Substitutions in a minibinder against a DUF2511 protein

The target is a DUF2511 domain-containing protein from Mycobacteroides abscessus.

Target sequence: MKTKIIPALMAVGFSFAPMPLMSIAQADPHELHVTGIAWTDGPWPLTVPEGVLRCRNMAVTFTTPDGTTYAVNGTARTKYPGLEPIWKPHPEVSGARMDIGPLLNKGLTLCGNS

Starting binder sequence: QKFSKKEIKEVAEKLLEKFDPDEDMVSYDELIKALEEIGFDPSSIKEELKEYIDQFGGTIPVNAAINFIYKNYAEDQ

The two are predicted to dock like this:
């Protein structure tokens, strides 16, 4: 005989509304947001400060914040215009533009992601 | 092997007389032929240039070729 039930009751002083805890944002492994400020592979080559690199089927593209998509490589040029409208001139070689090799190389790694 | 900046700028300008840097793509063989046609001896740059172009699937924009050559083989006067 030892029947004691002590109602340990916390007054339920708050009700939890169901919080809309949506799924955690998921990174697409075939795309990467890049910025000139964070760019470490030499000088930033574009006249826009940021955008999204993508790689699909070896086609590398760059999408500006206004939603325009440009081809970074020849494979992408079959569907998209080239970077010329946003491509900075080379500071020393007249008629050339700044090097996009580092941007292209970064973009190509996105096709290797799984 | 390095070249002067002046020399490499002249090479680049002559390549730009042959190619549109915004639209033209080149293979290794096309680029070597063009360098020889403008009077530049490509012997010392061939191996690294081929490795670079192969990294991008065998062709690169002419502008990328010019930048690669300038960055890796041009030195101050």
């Amino acid at each position: 005989m030892k029947t004691k039930i002590i109602p340990a009751l916390m007054a339920v002083g708050f009700s939890f509304a169901p919080m809309p805890l949506m799924s955690i944002a998921q990174a697409d492994p075939h795309e990467l947001h890049v910025t000139g400020i964070a760019w470490t592979d030499g000088p930033w080559p574009l006249t826009v400060p940021e955008g999204v690199l993508r790689c699909r089927n070896m086609a590398v593209t760059f999408t500006t914040p206004d939603g325009t998509t440009y081809a970074v490589n020849g494979t992408a040029r079959t569907k998209y215009p080239g970077l010329e409208p946003i491509w900075k001139p080379h500071p020393e070689v007249s008629g050339a533009r700044m090097d996009i090799g580092p941007l292209l190389n970064k973009g190509l790694t996105l096709c290797g992601n799984s | 092997q390095k070249f002067s900046k002046k020399e490499i700028k002249e090479v680049a300008e002559k390549l730009l007389e042959k190619f549109d840097p915004d639209e033209d793509m080149v293979s290794y063989d096309e680029l070597i032929k063009a360098l020889e046609e403008i009077g530049f001896d490509p012997s010392s740059i061939k191996e690294e240039l081929k490795e670079y172009i192969d990294q991008f699937g065998g062709t690169i924009p002419v502008n990328a070729a010019i930048n690669f050559i300038y960055k890796n083989y041009a030195e101050d006067q």

Every structure and effect described here is a computational prediction rather than a measurement.

1. Does N63H+A64Q in the binder weaken or strengthen its association with the target? It strengthens the predicted association and becomes the running best. In helix 4, H63 keeps a hydrogen bond to the backbone of target R97 but loses one to M98. Where alanine only grazed target D99, the longer Q64 packs against W87, D99 and I100 and hydrogen-bonds to D99 and the I100 backbone. That reach may explain the gain, though neither substitution is tested alone.

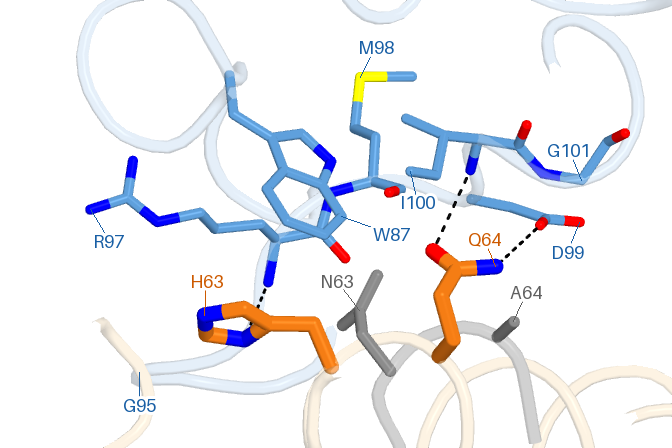
N63H+A64Q beside target W87, R97, D99 and I100, with old side chains gray, new ones orange and target residues blue. Throughout, dashed lines are the polar contacts of just the one model drawn; the text goes by what most predictions agree on, which may be fewer bonds.

2. How would you characterise the impact of F56L+I66L on the bound state? The modelled bound state is greatly destabilised, so the running best stands. F56 in helix 3 normally rests against target I100, G101 and L104, and I66 in helix 4 against target A96. The leucines may fit these surfaces poorly, but the candidate cannot be placed reliably.

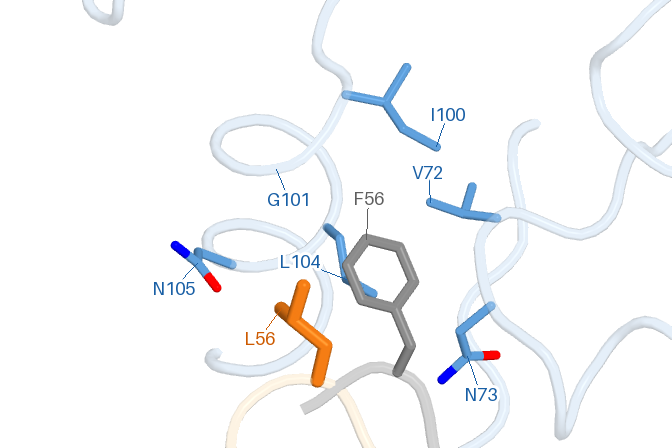
F56L near target I100, G101 and L104.

3. What is the impact of P21Y+I66Y on binding strength? Predicted strength decreases sharply, and both substitutions are discarded. Loop residue P21 only brushes target E84, while I66 lies against target A96. A bulky ring might crowd the latter site, or losing proline might loosen the loop; no dependable pose settles it.

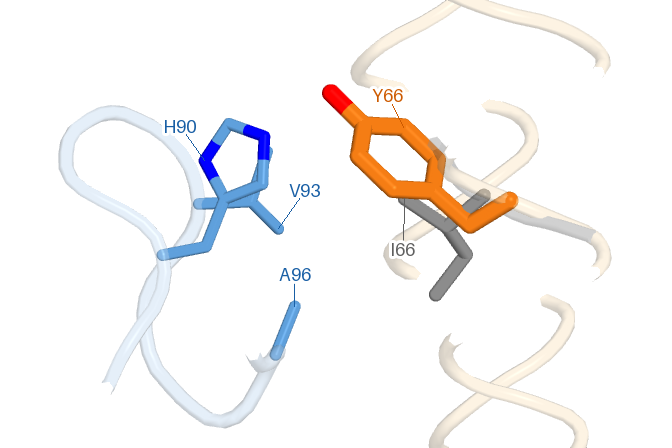
I66Y near target H90, V93 and A96.

4. Would leaving out D22T+F56Y mean missing a better binder? No, predicted binding declines, so it is dropped. In the loop, T22 removes a negative charge near target E84 and gains a backbone hydrogen bond to R77, but forfeits the salt bridge to R97. Y56 trades target I100 for N105, and binder K71 loses its salt bridge to target D99. The lost charge pairs may outweigh the gains.

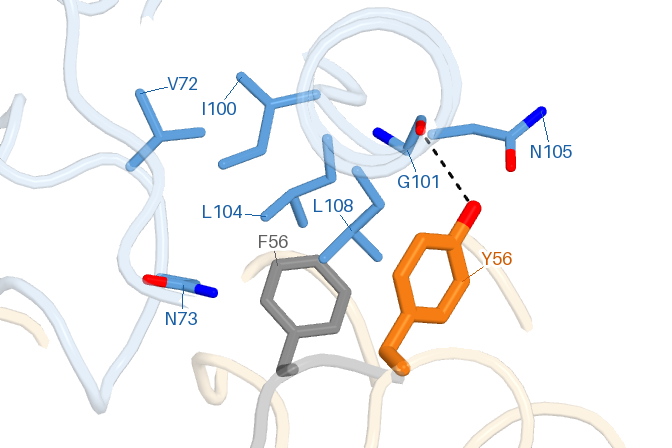
F56Y among target I100, G101, L104 and N105.

5. What does F56Y+Q64N do to affinity for the target? It lowers predicted affinity substantially and is not kept. Y56 gains a hydrogen bond to the backbone of target G101, but N64 loses the bonds to target D99 and I100. Asparagine, one carbon shorter than glutamine, probably cannot span the gap.

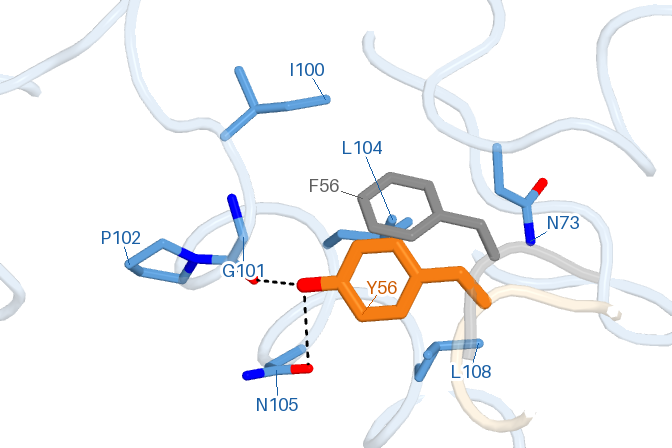
F56Y beside target G101, L104 and N105.

6. Does I45F+F56Y leave affinity unchanged? No, predicted affinity increases, making this the running best. Loop position 45 has no lasting target contact before or after. Y56 leaves target I100 and G101, packs against N73 and L104, and forms a backbone-to-backbone hydrogen bond with G74. Earlier Y56 candidates lack this bond, so F45 may indirectly change how the binder sits.

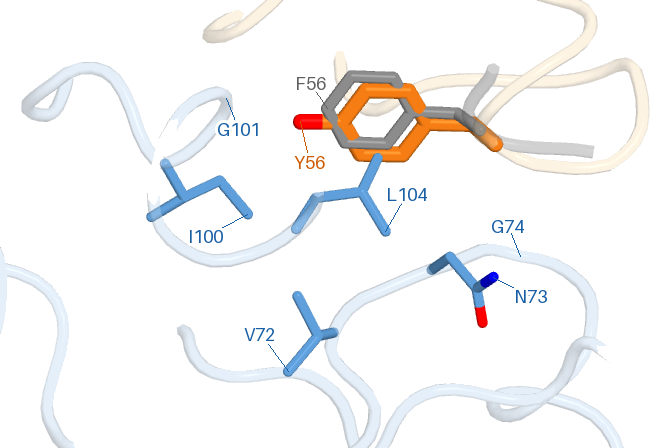
F56Y beside target N73, G74 and L104.

7. Does Y56F+Q64N weaken or strengthen the association? It greatly weakens the predicted association, and the running best stays. F56 shifts toward target G101 and N105, losing the G74 bond, while N64 again fails to bond with target D99 and I100. Two large losses sharing Q64N suggest that glutamine's length matters.

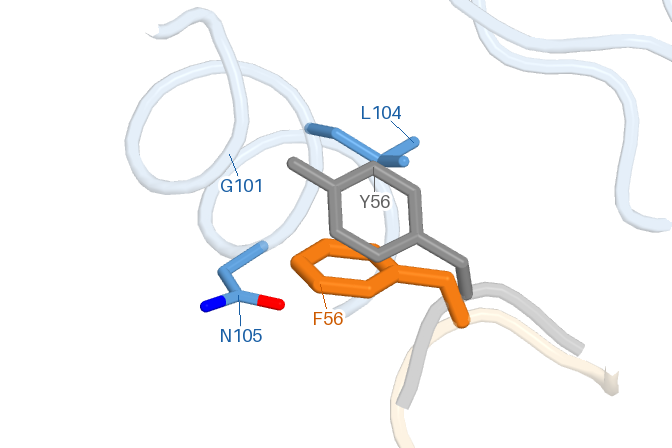
Y56F near target G101, L104 and N105, with the old binder laid onto the new pose.

8. How does Q55Y+H63W affect the bound state? The modelled complex is strongly destabilised, and neither substitution is retained. Q55 in helix 3 only skims the target, whereas H63 nestles against target W87, A96 and R97. Tryptophan may be too large there, although the new pose is too uncertain to tell.

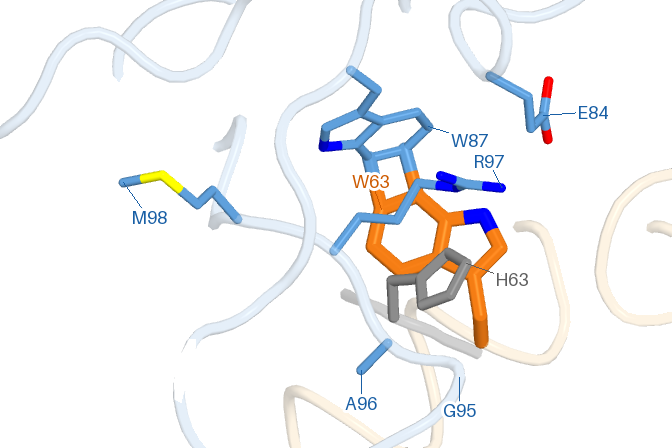
H63W near target W87, A96 and R97.

9. What happens to binding strength with D22N+Q64Y? Predicted strength decreases steeply, leaving the running best in place. N22 lacks the charge that paired with target R97, and Y64 puts a rigid ring where a flexible amide bonded to target D99 and I100. Either could hurt, but no trustworthy pose shows their contacts.

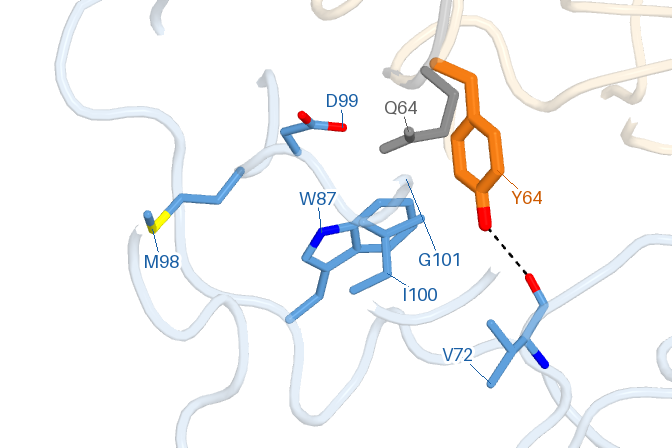
Q64Y near target W87, D99 and I100.

10. Would leaving out Y52E+I53V+Y56F mean missing a better binder? Yes, it is predicted to bind better and becomes the running best. In helix 3, E52 gives up tyrosine's faint contact with target D99 and G101, and position 53 still makes no steady contact. F56 keeps the bond to target G74 and regains I100, a good nonpolar partner for its ring. Binder K9 and N67 add hydrogen bonds to the backbones of target E92 and M98, respectively, while Q64 loses its packing against target W87. No single substitution can take the credit.

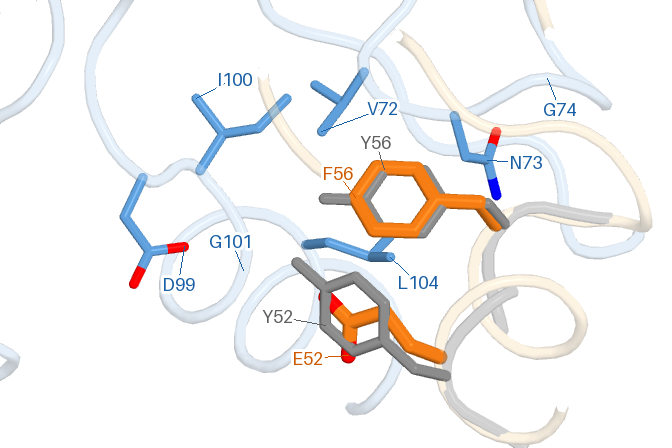
Y52E+Y56F near target N73, G74, D99, I100 and L104.

11. What does K9D+Q64R do to affinity? It lowers computed affinity severely and is set aside. K9 in helix 1 contacts target E92, which aspartate could repel. Arginine might complement target D99 in charge yet be too long for glutamine's site. Without a reliable pose, both explanations remain tentative.

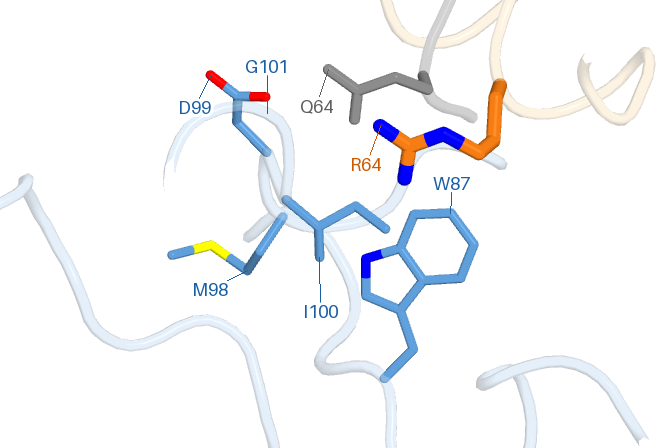
Q64R near target W87, D99 and I100.

12. Does F56L+Y70F leave affinity unchanged? No, predicted affinity drops, and the running best holds. L56 retains target G74 and L104 but loses N73 and I100. In helix 4, F70 still lies against target H90, E92 and V93, but without the hydroxyl it loses the hydrogen bond to E92. Both losses plausibly contribute.

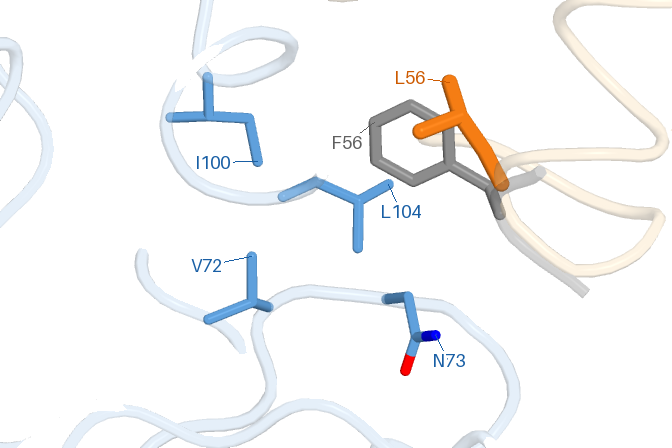
F56L beside target N73, I100 and L104.

13. Does Q55L+T59I weaken or strengthen the association? It strengthens the modelled association and becomes the running best. L55, like glutamine, only grazes target N73, L104, N105 and L108. Loop residue I59 packs against target G74, which threonine scarcely reached. A larger nonpolar side chain may cover that glycine better, though its effect is not isolated.

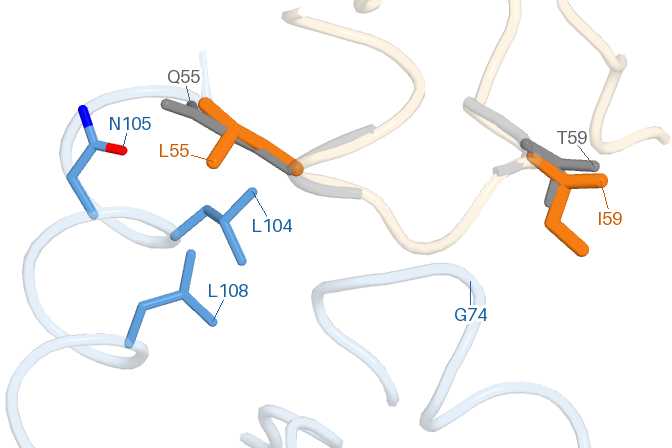
Q55L+T59I near target G74, L104, N105 and L108.

14. How would you characterise the impact of K9N+D22Y+K71Y on the bound state? The predicted bound state is heavily destabilised, so none is carried forward. N9 leaves target E92 for V93. Y22 packs against target E84 and P85, where aspartate had come to make only marginal contact. Y71 in helix 4 swaps the salt bridge to target D99 for a hydrogen bond to H90, while binder N67 loses its bonds to both. The ring may disrupt this polar network.

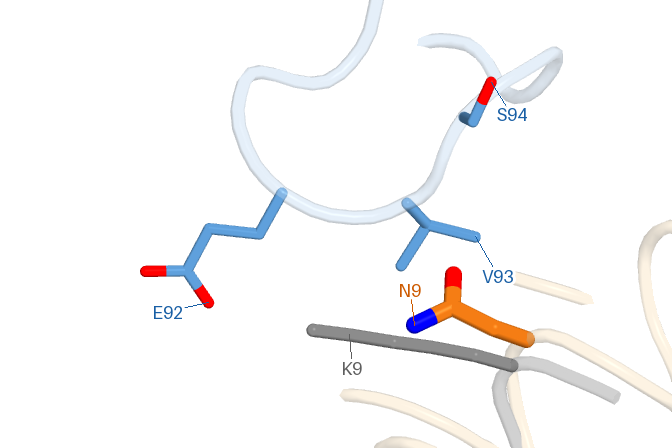
K9N beside target E92, V93 and S94.

15. What is the impact of E48S+L55Q+F56Y on binding strength? Predicted strength decreases, and the running best remains. Position 48 in helix 3 has no steady target contact either way, and position 55 stays peripheral. Y56 keeps the bond to target G74 but loses I100 packing, a small difference that may explain only part of the decline.

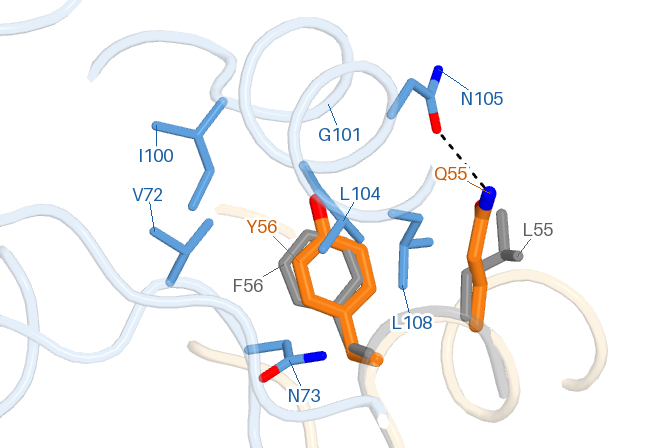
L55Q+F56Y near target N73, I100, L104 and L108.

16. Would leaving out M25I+N67E mean missing a better binder? No, predicted binding declines sharply, so it is dropped. Loop residue I25 rests against target R77 as methionine did. In helix 4, E67 keeps the bond to target H90 but loses those to the backbone of R97, M98 and D99. Glutamate cannot donate hydrogen bonds as an amide does, and it brings negative charge beside D99, making it the likelier cause.

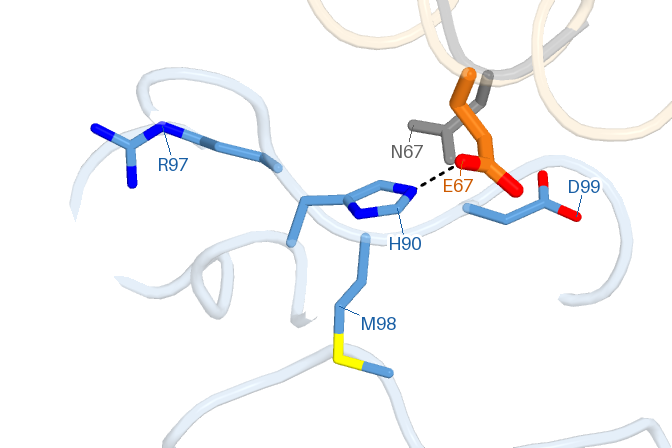
N67E beside target H90, R97, M98 and D99.

17. What does F56Y+I59L+N67M do to affinity? It lowers predicted affinity greatly and is not kept. Y56 loses target I100, and L59 hardly reaches target G74. M67 packs against target H90, V93 and D99 but makes none of asparagine's hydrogen bonds. This suggests that packing cannot replace those bonds, although all three substitutions may contribute.

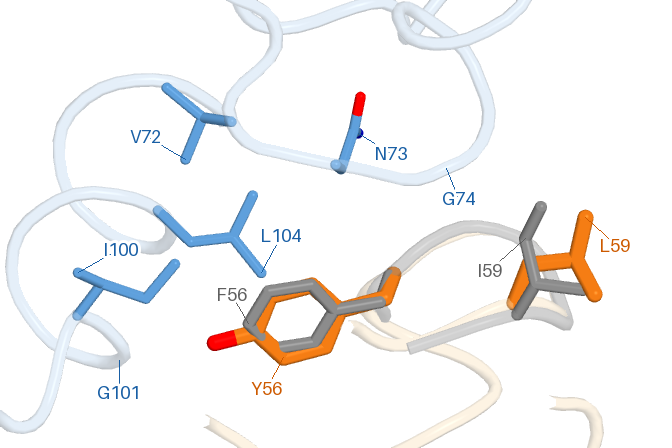
F56Y+I59L near target N73, G74, I100 and L104.

The overall best is candidate 13, which carries I45F+Y52E+I53V+Q55L+T59I+N63H+A64Q. It is predicted to bind far better than the starting design, with a confidently modelled interface.

Final binder sequence: QKFSKKEIKEVAEKLLEKFDPDEDMVSYDELIKALEEIGFDPSSFKEELKEEVDLFGGIIPVHQAINFIYKNYAEDQ

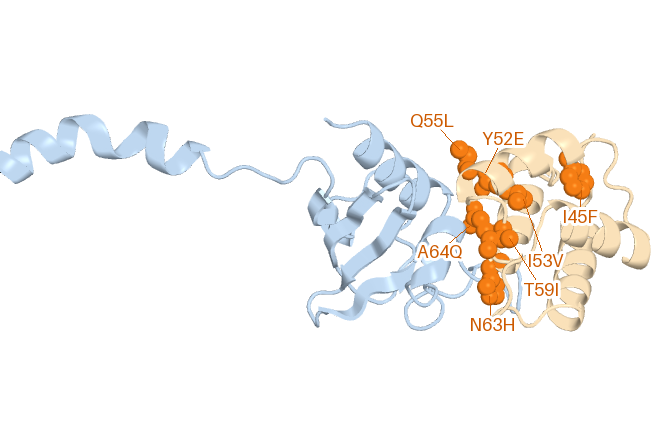
The whole final complex, with the target pale blue, the binder pale orange and side chains that differ from the start as orange spheres.

The predictions favour a binder whose helix 4 hydrogen-bonds along the target loop from W87 to I100. They prefer amides at Q64 and N67 to reach the target backbone, a compact ring at H63 against target W87, and nonpolar I66 against target A96. Y70 offers a hydroxyl to target E92, and lysines complement the target's acids: K5 and K9 at E92, K71 at D99.

Nonpolar packing completes the modelled interface, with F56 against target N73, I100 and L104, I59 against target G74, P61 against target W87 and M25 against target R77. Position 56 appears to suit an aromatic ring, with phenylalanine in the best design and mixed results for tyrosine.

The predictions disfavour shortening or enlarging Q64, replacing N67 with an acidic or nonpolar residue, putting leucine at 56, adding bulk at 63 or 66, and removing the lysines at 9 and 71. Each of these preferences is inferred from substitutions made in combination.